# Fitting a minibinder to the strands and helix of Mog1

How can a small protein cover exposed hydrophobic side chains while also satisfying the charges and backbone groups around them? This site on the nuclear import protein Mog1 from Schizosaccharomyces pombe poses that problem. Its strands mix leucines with glutamates, and a nearby helix sets aromatic rings beside an aspartate.

The target sequence is: MVQLFGGALCADFPPKFLDASVLRQIPDNQEVFLQDSKENLTVIIELLEKIEKPFDGSVAAYHFNSIAFDNDASQRVIWRDKSLGEDDFEGMRSEKASGSSVQGCQRVLEKGKRNPESATNVAIFVNVITLIDFQTDIVISVNAPLPNTSSVPSSVENIPPSDQSIVRAALETIQRVTRSLVLVDKTVFA

The starting binder, 93 residues long, is: SRSAEEILEAYLPDLDELSAVLREFKGKKIYERAKEKVKEALMLVLGDVDPEEVEAEADEILEKLREMKEEAREAGMSKSEFLKEFAEYLLSR

This is the structural model for those sequences.
């Protein structure tokens, strides 16, 4: 079990994930993990204020689009959008929680690059656990660069075979982290 | 008057850090760090300014940043277009 936010939360991760805080400054409301593997996955866990204003679509789609804005994505597509059931966040089952999930892709430029032809496609999976009693959205995202994908895929089925293992690893990763997440110290939300 | 780019360099030297303010919950440390950067930029640009006015102005600028970013996102605006509009707001103060 990996400790998050000083041990206030804990989750289980696949092997080879390293805490990015040893490499760069990370905001206090985020945990960032980088996978030392060829899939090159990033897991980001954020503690955000619950969205109170009206919005169209799912909570996960809202956060997916917010991430796309922050990424300055030139294109984005959502492949799947669904609610999460209690089995999808078992560690949070005793909390008054609801779940939302999006799988999609964004086309983004690498930092410091200005040429649109150097942009890459990144699969981005977003799971949101909303804790009503704490007015909190826990946003779990997995970023999976698709190095052999030349255009934004309109669906998962359109991803080249050489990148399909990356997408499977991303799905397994976000499911494992989301299912295992537990709240240890609720004062983290005070 | 100063250009939008000069304003961004003076007031918001690291936009990546400031973007976290809009997604922050209970992360007062990030907000305070962003606020200190805005205060330093205001002191350098404006010079002869009451420290209490600089403190209040930094809070107003950060709240406006949050509001404008949210509006820009909802309107489907690009990040670059948002930053230009925010720079224009700063110039109009």
């Amino acid at each position: 079990m990996v400790q998050l936010f000083g041990g206030a939360l804990c989750a289980d991760f696949p092997p080879k994930f390293l805490d990015a805080s040893v490499l760069r400054q990370i905001p206090d409301n985020q945990e960032v993990f980088l996978q030392d593997s060829k899939e090159n996955l990033t897991v980001i866990i954020e503690l955000l204020e619950k969205i109170e204003k009206p919005f169209d679509g799912s909570v996960a789609a809202y956060h997916f689009n917010s991430i796309a804005f922050d990424n300055d994505a030139s294109q984005r597509v959502i492949w799947r959008d669904k609610s999460l059931g209690e089995d999808d966040f078992e560690g949070m089952r005793s909390e008054k929680a609801s779940g939302s999930s999006v799988q999609g892709c964004q086309r983004v430029l690498e930092k410091g690059k200005r040429n649109p032809e150097s942009a890459t496609n990144v699969a981005i999976f977003v799971n949101v656990i909303t804790l009503i009693d704490f007015q909190t959205d826990i946003v779990i995202s997995v970023n999976a660069p698709l190095p052999n994908t030349s255009s934004v895929p309109s669906s998962v089925e359109n991803i080249p075979p050489s990148d399909q293992s990356i997408v499977r690893a991303a799905l397994e990763t976000i499911q494992r982290v989301t299912r295992s997440l537990v709240l240890v110290d609720k004062t983290v939300f005070a | 008057s100063r250009s939008a780019e000069e304003i961004l360099e003076a007031y918001l030297p690291d936009l990546d850090e400031l973007s976290a303010v809009l997604r922050e919950f209970k992360g007062k440390k990030i907000y305070e760090r962003a606020k200190e950067k805005v205060k330093e930029a205001l002191m350098l640009v404006l010079g002869d300014v009451d420290p209490e006015e600089v403190e209040a102005e930094a809070d107003e600028i950060l709240e406006k940043l949050r509001e404008m970013k949210e509006e820009a996102r909802e309107a489907g605006m690009s990040k670059s277009e948002f930053l230009k509009e925010f720079a224009e707001y700063l110039l109009s103060r």

All structures and binding effects described here come from computation, and none has been measured.

At the start, a binder loop carrying Arg23, Phe25 and Lys26 lies against target Glu46, Leu48 and Phe189. The binder's third and fourth helices meet the target helix around Tyr62 and Phe69. Each step below changes the binder and is compared with the best design so far. Residues belong to the binder unless marked as the target's.

## The loop along the target's strands

What does Glu24→Arg/Phe25→Tyr do in the loop? Computed binding goes up sharply, and both changes carry forward. Glu24 only grazes target Leu48 and the like-charged Glu49, whereas Arg24 forms a salt bridge and a backbone hydrogen bond with that glutamate. Tyr25 keeps the old ring's contact with target Leu48, extends to target Pro27 and Asn29, and hydrogen-bonds to target Gln30 and Glu46. Charge matching and broader packing may both contribute.

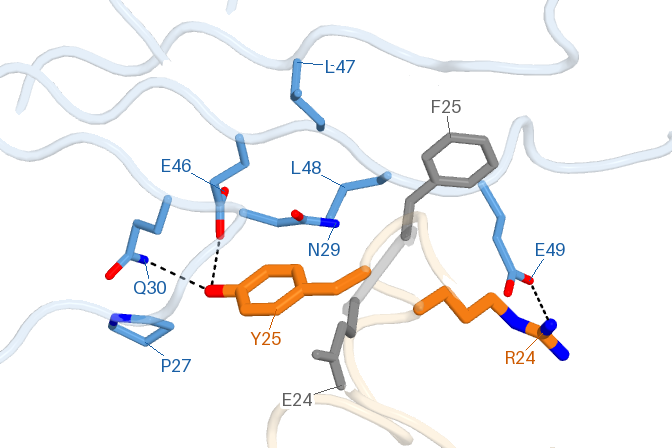
Glu24→Arg/Phe25→Tyr, with old side chains gray, new ones orange and target residues, including Gln30, Glu46 and Glu49, blue. Here and below, any dashes link polar atoms that lie close in one sampled model; the text counts only contacts that most of the models share.

How does Leu12→Glu/Tyr25→Phe/Ile30→Ala/Lys37→Phe compare? It is predicted to be beneficial and becomes the best design so far. Phe25 gives up the hydroxyl's hydrogen bonds but covers the same patch, suggesting that the ring matters more. Ala30 loses a faint touch on target Asn29, and positions 12 and 37 have no stable contact before or after. These contacts do not explain the gain.

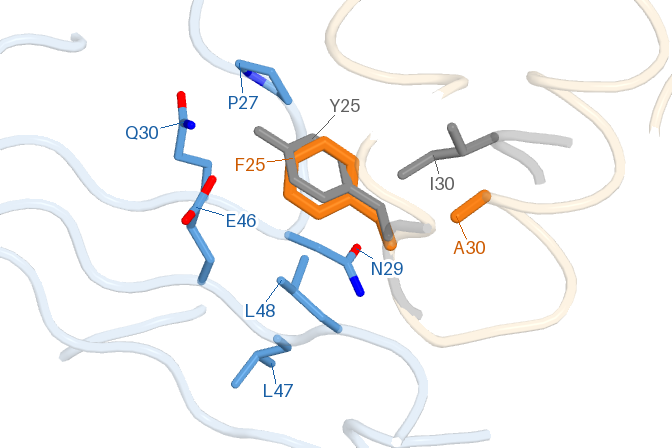
Tyr25→Phe/Ile30→Ala beside target Pro27, Asn29, Glu46 and Leu48.

What follows from Arg23→His/Lys26→Gln? Computed binding goes down steeply, and the pair is dropped. Arg23 pairs with target Glu46 and hydrogen-bonds to target Ser66. Lys26 lies along target Leu47, Leu48, Glu49 and Phe189 and hydrogen-bonds to the backbone of target Phe134 and Gln135. The variant cannot be placed reliably, perhaps because the replacements lack the reach and charge for these interactions.

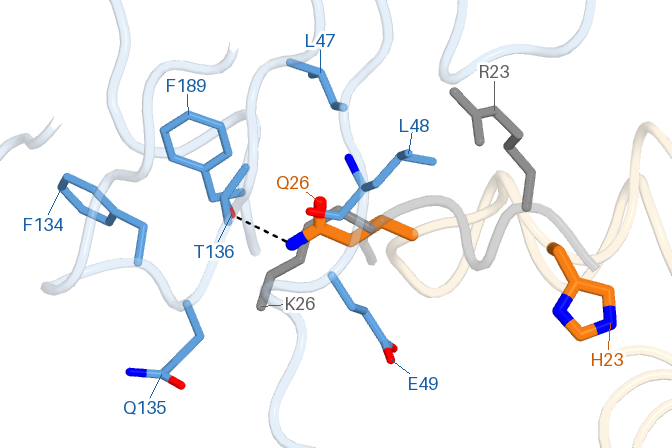
Arg23→His/Lys26→Gln with target Leu47, Leu48, Phe134, Gln135 and Phe189.

What about Arg24→Lys? This change is predicted to be neutral, so Arg24 stays. Lysine keeps the backbone hydrogen bond and packing with target Glu49 but loses the salt bridge. New contacts elsewhere, including a bridge from Glu70 to target Lys53, may compensate.

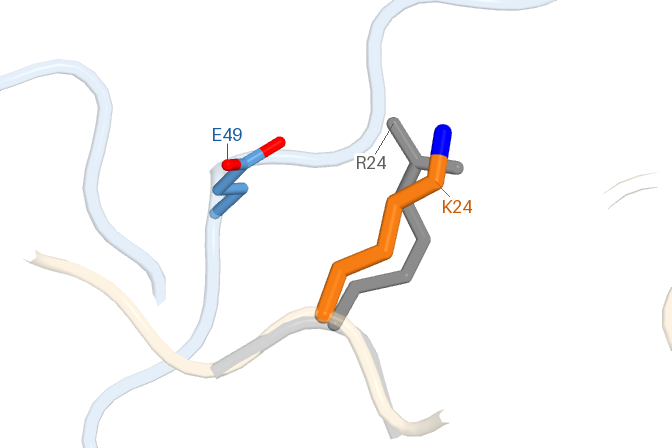
Arg24→Lys next to target Glu49.

## The loop and its flanking helices

In the third helix, how does Lys69→Trp fare? Computed binding stays about level, and the lysine is retained. Both side chains rest against target Phe69, although tryptophan lacks the hydrogen bond to target Ser66. The larger ring finds no additional partner, which may be why it brings no advantage.

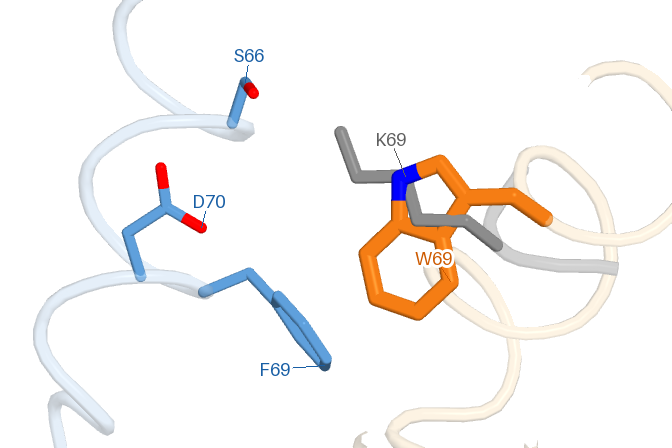
Lys69→Trp beside target Ser66, Phe69 and Asp70.

And Lys26→Phe, back in the loop? It is predicted to be strongly deleterious and is set aside. No dependable bound arrangement emerges, and this single change isolates the importance of Lys26. A phenyl ring offers packing surface, but it cannot donate hydrogen bonds to the backbone of target Phe134 and Gln135, and it may fit poorly where a slender chain lies.

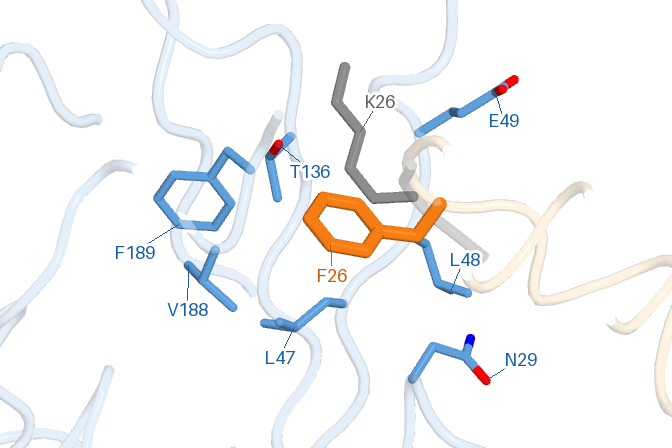
Lys26→Phe among target Leu47, Glu49, Thr136 and Phe189.

What comes of Asp16→Tyr/Arg23→Ile/Phe25→Asn/Arg73→Asn? Computed binding goes far down, and none of these is kept. The changes remove the charges that pair Asp16 with target Lys111 and Arg23 with target Glu46. They also take away the Phe25 ring and the long Arg73 chain that lies on target Tyr62 and Phe69. With the binder's position now uncertain, the loss cannot be divided among them.

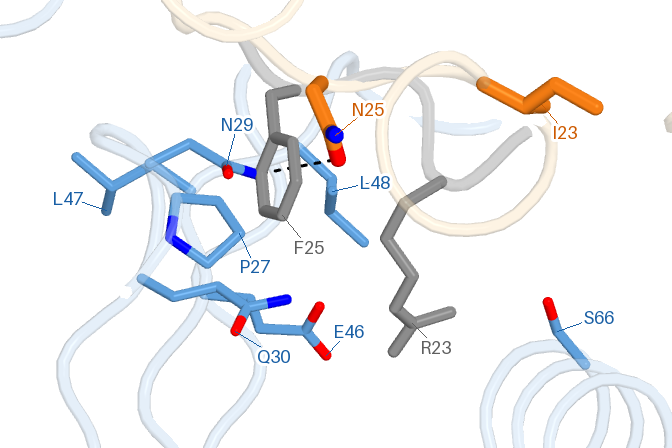
Arg23→Ile/Phe25→Asn with target Pro27, Glu46, Leu48 and Ser66.

How does Asp16→Glu in the first helix compare? The prediction is neutral, and Asp16 remains. Glutamate keeps the charge but loses the salt bridge to target Lys111, while several loop contacts shift. That bridge seems dispensable, as ion pairs exposed to water often are.

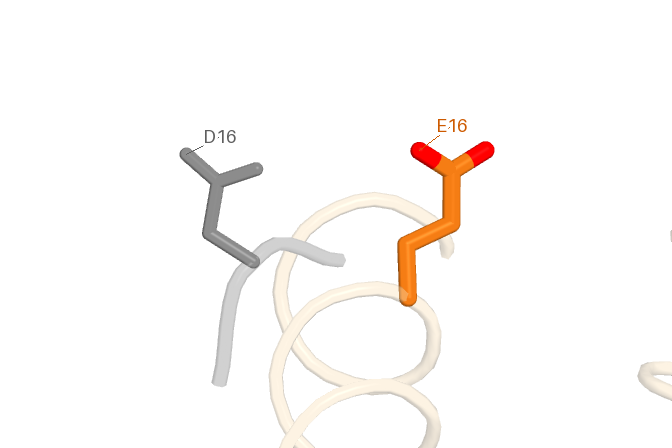
Asp16→Glu, with the old binder laid onto the new pose and no target residue near enough to draw.

What is the effect of Lys64→Glu/Ser80→Arg, in the third and fourth helices? Computed binding goes up slightly, making this the best design so far. Position 64 has no lasting target contact in either form, and Arg80, replacing an unengaged serine, approaches the like charge of target Arg114. Neither explains the gain directly. Elsewhere, Arg73 gains hydrogen bonds to target Tyr62 and Ser66, Glu70 switches from target Tyr62 to target Lys53, and Arg24 loses its salt bridge.

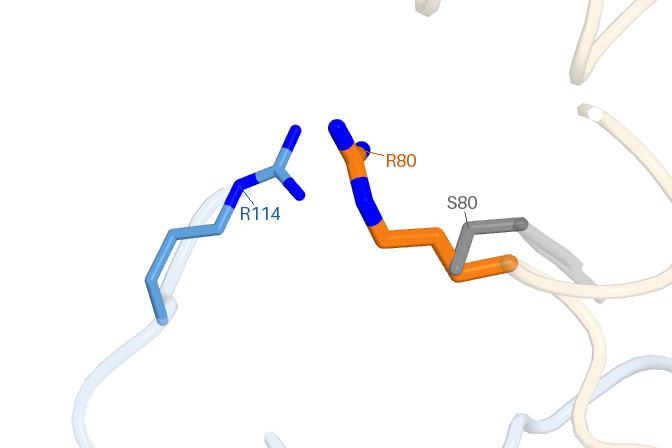
Ser80→Arg near target Arg114.

What does Arg24→Lys do in this background? Here it is predicted to be deleterious, so arginine stays. Both residues make the same kinds of contact with target Glu49, but the recently gained Arg73 hydrogen bonds and Glu70 salt bridge disappear. The cost of a conservative change apparently depends on the rest of the interface.

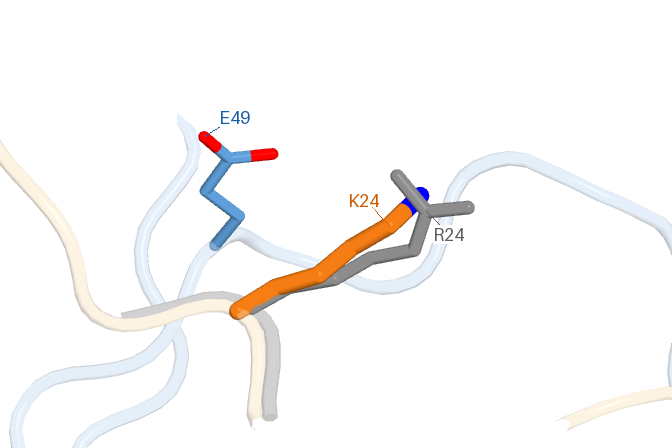
Arg24→Lys alongside target Glu49.

How does Glu12→Lys/Lys29→Asn, in the first and second helices, turn out? Computed binding goes down, and the pair is left behind. In the best design so far, Glu12 pairs with target Arg114 and Lys29 with target Asp28. Neither replacement holds a contact, which suggests that at least one of these charge matches is useful, though salt bridges also rearrange elsewhere.

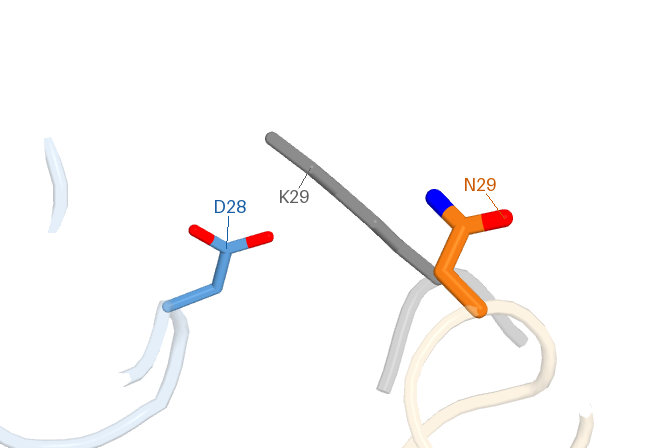
Lys29→Asn beside target Asp28.

## The target's C-terminus and aromatic helix face

What happens with Lys26→Tyr/Gly27→Leu/Ala30→Gln/Ser78→Phe? The step is predicted to be highly deleterious and is not adopted. Gly27 sits lightly against target Phe189 and Ala190, and Ala30 and Ser78 likewise only skim the target. The bulkier variant has no trustworthy placement. Losing the Lys26 amine could be enough, given the phenylalanine result, but crowding may add to it.

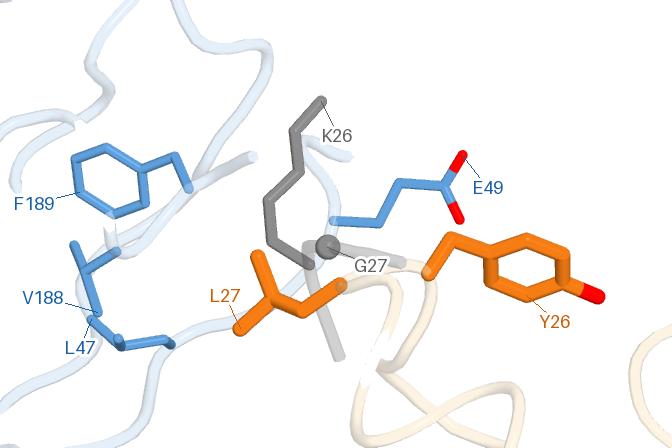
Lys26→Tyr/Gly27→Leu near target Leu47, Glu49, Val188 and Phe189, with the old binder laid onto the new pose.

Where does Lys26→His/Arg73→Val lead? Computed binding goes down, so neither change carries forward. His26 preserves much of the lysine's packing and hydrogen-bonds to target Thr136 and the backbone of target Phe134 and Phe189. That polar character may explain why the loss is milder than with phenylalanine. Val73 still touches target Tyr62 and Phe69 but cannot make arginine's hydrogen bonds, so either change could be responsible.

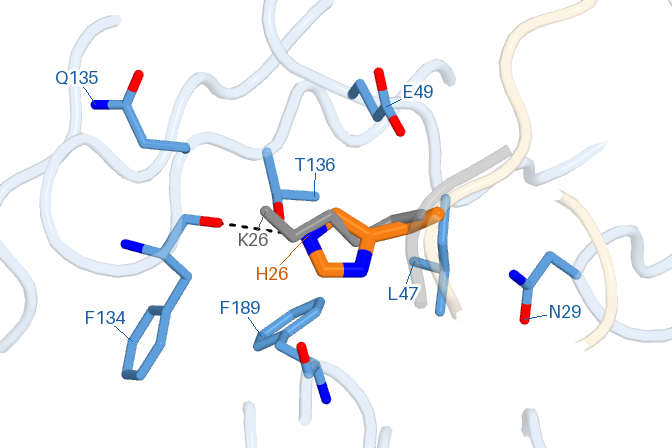
Lys26→His among target Leu47, Phe134, Thr136 and Phe189.

How about Gly27→Leu/Lys79→Phe? Computed binding falls a long way, and the pair is discarded. Leu27 reaches target Phe5, Leu47 and Val188, while Phe79 meets target Phe69 but gives up lysine's hydrogen bond to the backbone of target Asp70. Meanwhile Phe25 comes off target Glu46 and Leu48. The added hydrophobic contacts may come at the price of unseating the loop.

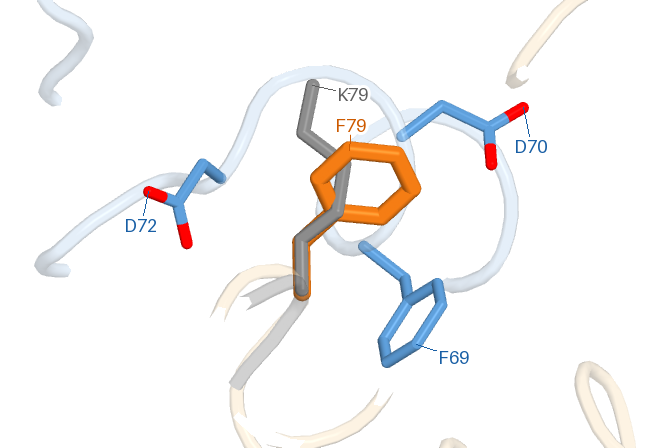
Lys79→Phe with target Phe69, Asp70 and Asp72.

What does Arg24→Lys/Phe82→Trp bring? The predicted effect is strongly deleterious, and the best design so far stands. Trp82, in the fourth helix, touches target Phe69 as Phe82 does. Lys24 retains only its backbone bond to target Glu49, Phe25 again leaves target Glu46 and Leu48, and Lys26 loses its bond to target Gln135. The larger ring may shift the binder, but Arg24→Lys already carries a cost alone in this background.

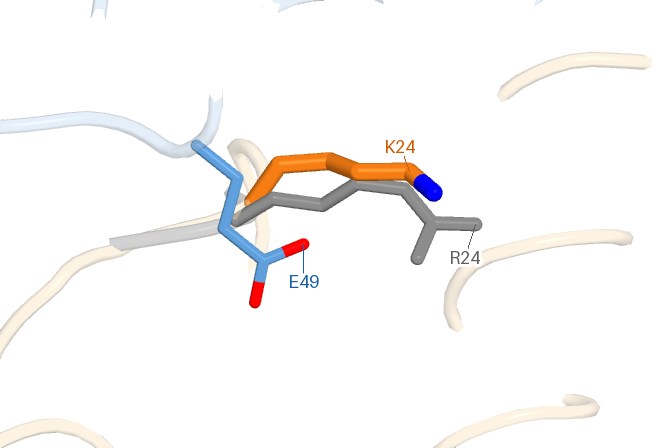
Arg24→Lys shown with target Glu49.

How does Arg23→Phe/Lys69→Ile fare? Computed binding goes down sharply, and both original residues stay. Arg23 bridges target Glu46 and Asp70, and Lys69 also pairs with that aspartate. The variant yields no credible complex, plausibly because hydrophobic replacements leave these acids without partners. The earlier tolerance of Trp69 points toward Arg23 as the more sensitive position, without proving it.

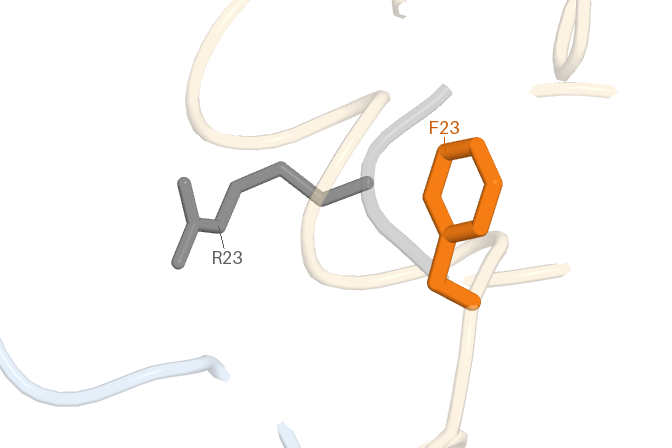
Arg23→Phe, with the old binder laid onto the new pose and no target residue within drawing distance.

## The binder's helices and the edge of the site

What does Phe86→Leu do in the fourth helix? It is predicted to be beneficial and joins the best design so far. Neither side chain has a steady target contact, and elsewhere Arg73 loses its hydrogen bond to target Ser66, so the contacts offer no explanation. Better packing within the binder is one possibility.

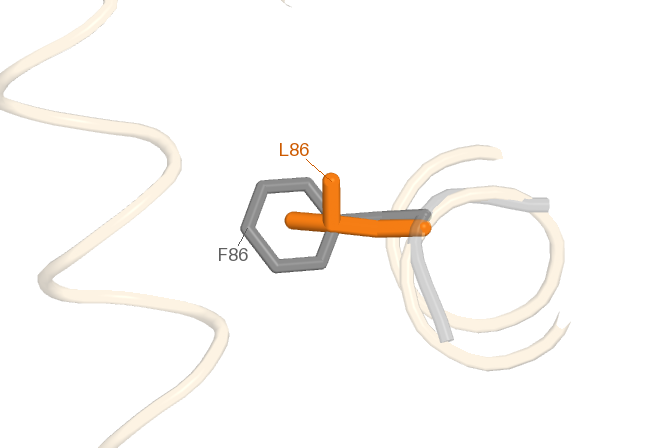
Phe86→Leu, with no target residue close enough to appear.

And Arg33→Lys/Glu85→Lys? Computed binding is essentially unchanged, and the pair is not taken up. Arg33 brushes target Gln25, Pro27 and Asp28, while Lys33 brushes only the aspartate. Position 85 has no stable target partner with either charge, which fits the neutral result.

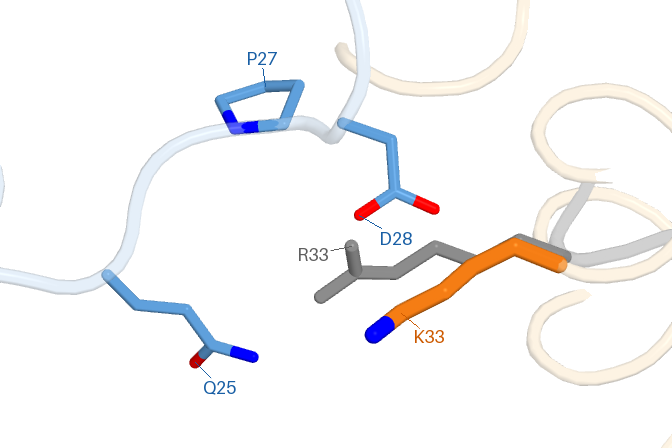
Arg33→Lys near target Gln25, Pro27 and Asp28.

What results from Lys26→Pro/Arg33→Glu/Lys69→Ala/Arg73→Lys? The combination is predicted to be severely deleterious and is rejected. Proline lacks both lysine's amine and a backbone NH, which may disrupt pairing with target Leu47. Glu33 puts an acid near target Asp28, Ala69 cannot bridge to target Asp70, and Lys73 lacks the flat guanidinium group that suits target Tyr62. Any of these could contribute, but the bound arrangement is too uncertain to tell.

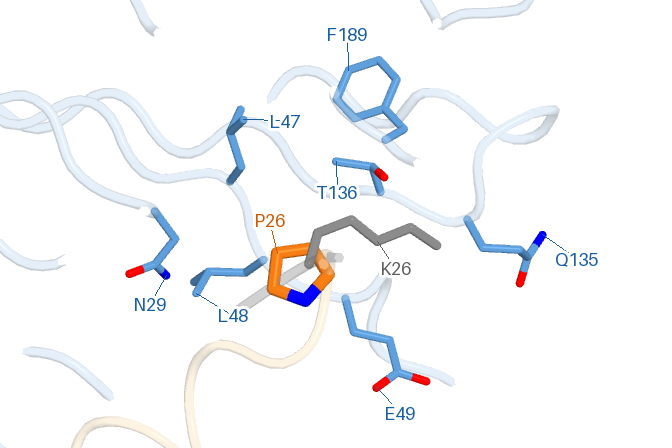
Lys26→Pro with target Asn29, Leu47, Gln135 and Phe189.

## The interface as a whole

The best design overall has this sequence: SRSAEEILEAYEPDLDELSAVLRRFKGKKAYERAKEFVKEALMLVLGDVDPEEVEAEADEILEELREMKEEAREAGMSKREFLKELAEYLLSR

It differs from the start by Leu12→Glu/Glu24→Arg/Ile30→Ala/Lys37→Phe/Lys64→Glu/Ser80→Arg/Phe86→Leu, with position 25 back at phenylalanine. Its predicted binding is far better than that of the starting binder, and its interface is modelled with confidence.

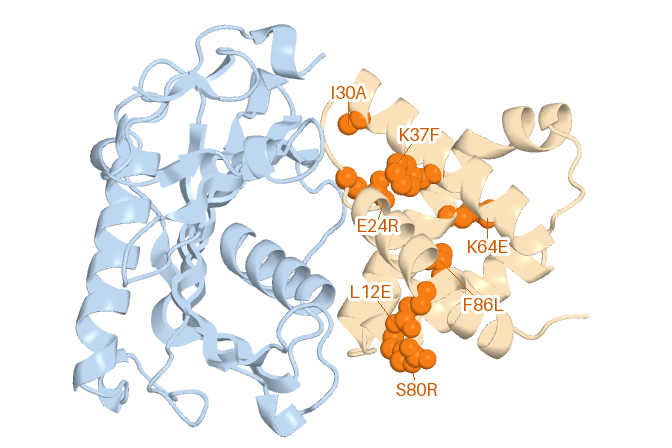
The whole final complex, with the target pale blue, the binder pale orange and side chains that differ from the start as orange spheres.

The predictions favor a positively charged loop whose backbone pairs with the target strand at Leu47 and Glu49. Lys26 has the clearest support, with a slender chain that lies against target Phe189 and an amine that reaches the backbone of target Phe134 and Gln135. Beside it, the preferred residues are Arg23 for target Glu46 and Asp70, Arg24 for target Glu49, and an aromatic ring at position 25 over target Leu48.

On the helical side, the favored design surrounds target Phe69 with Lys69, Arg73 and Phe82, although position 69 also accepts tryptophan. Arg73 hydrogen-bonds to target Tyr62, and Lys79 to the backbone of target Asp70. Around the edge, Glu12 complements target Arg114, Lys29 complements target Asp28, and Glu70 and Glu74 complement target Lys53. Most of these preferences rest on modelled contacts or combined changes, so they are less certain.

The predictions argue against replacing Lys26, and against combinations that strip basic residues from the target's acids or add bulk at positions 27, 79 and 82. They favor keeping the loop seated and its polar partners satisfied over adding hydrophobic contact for its own sake.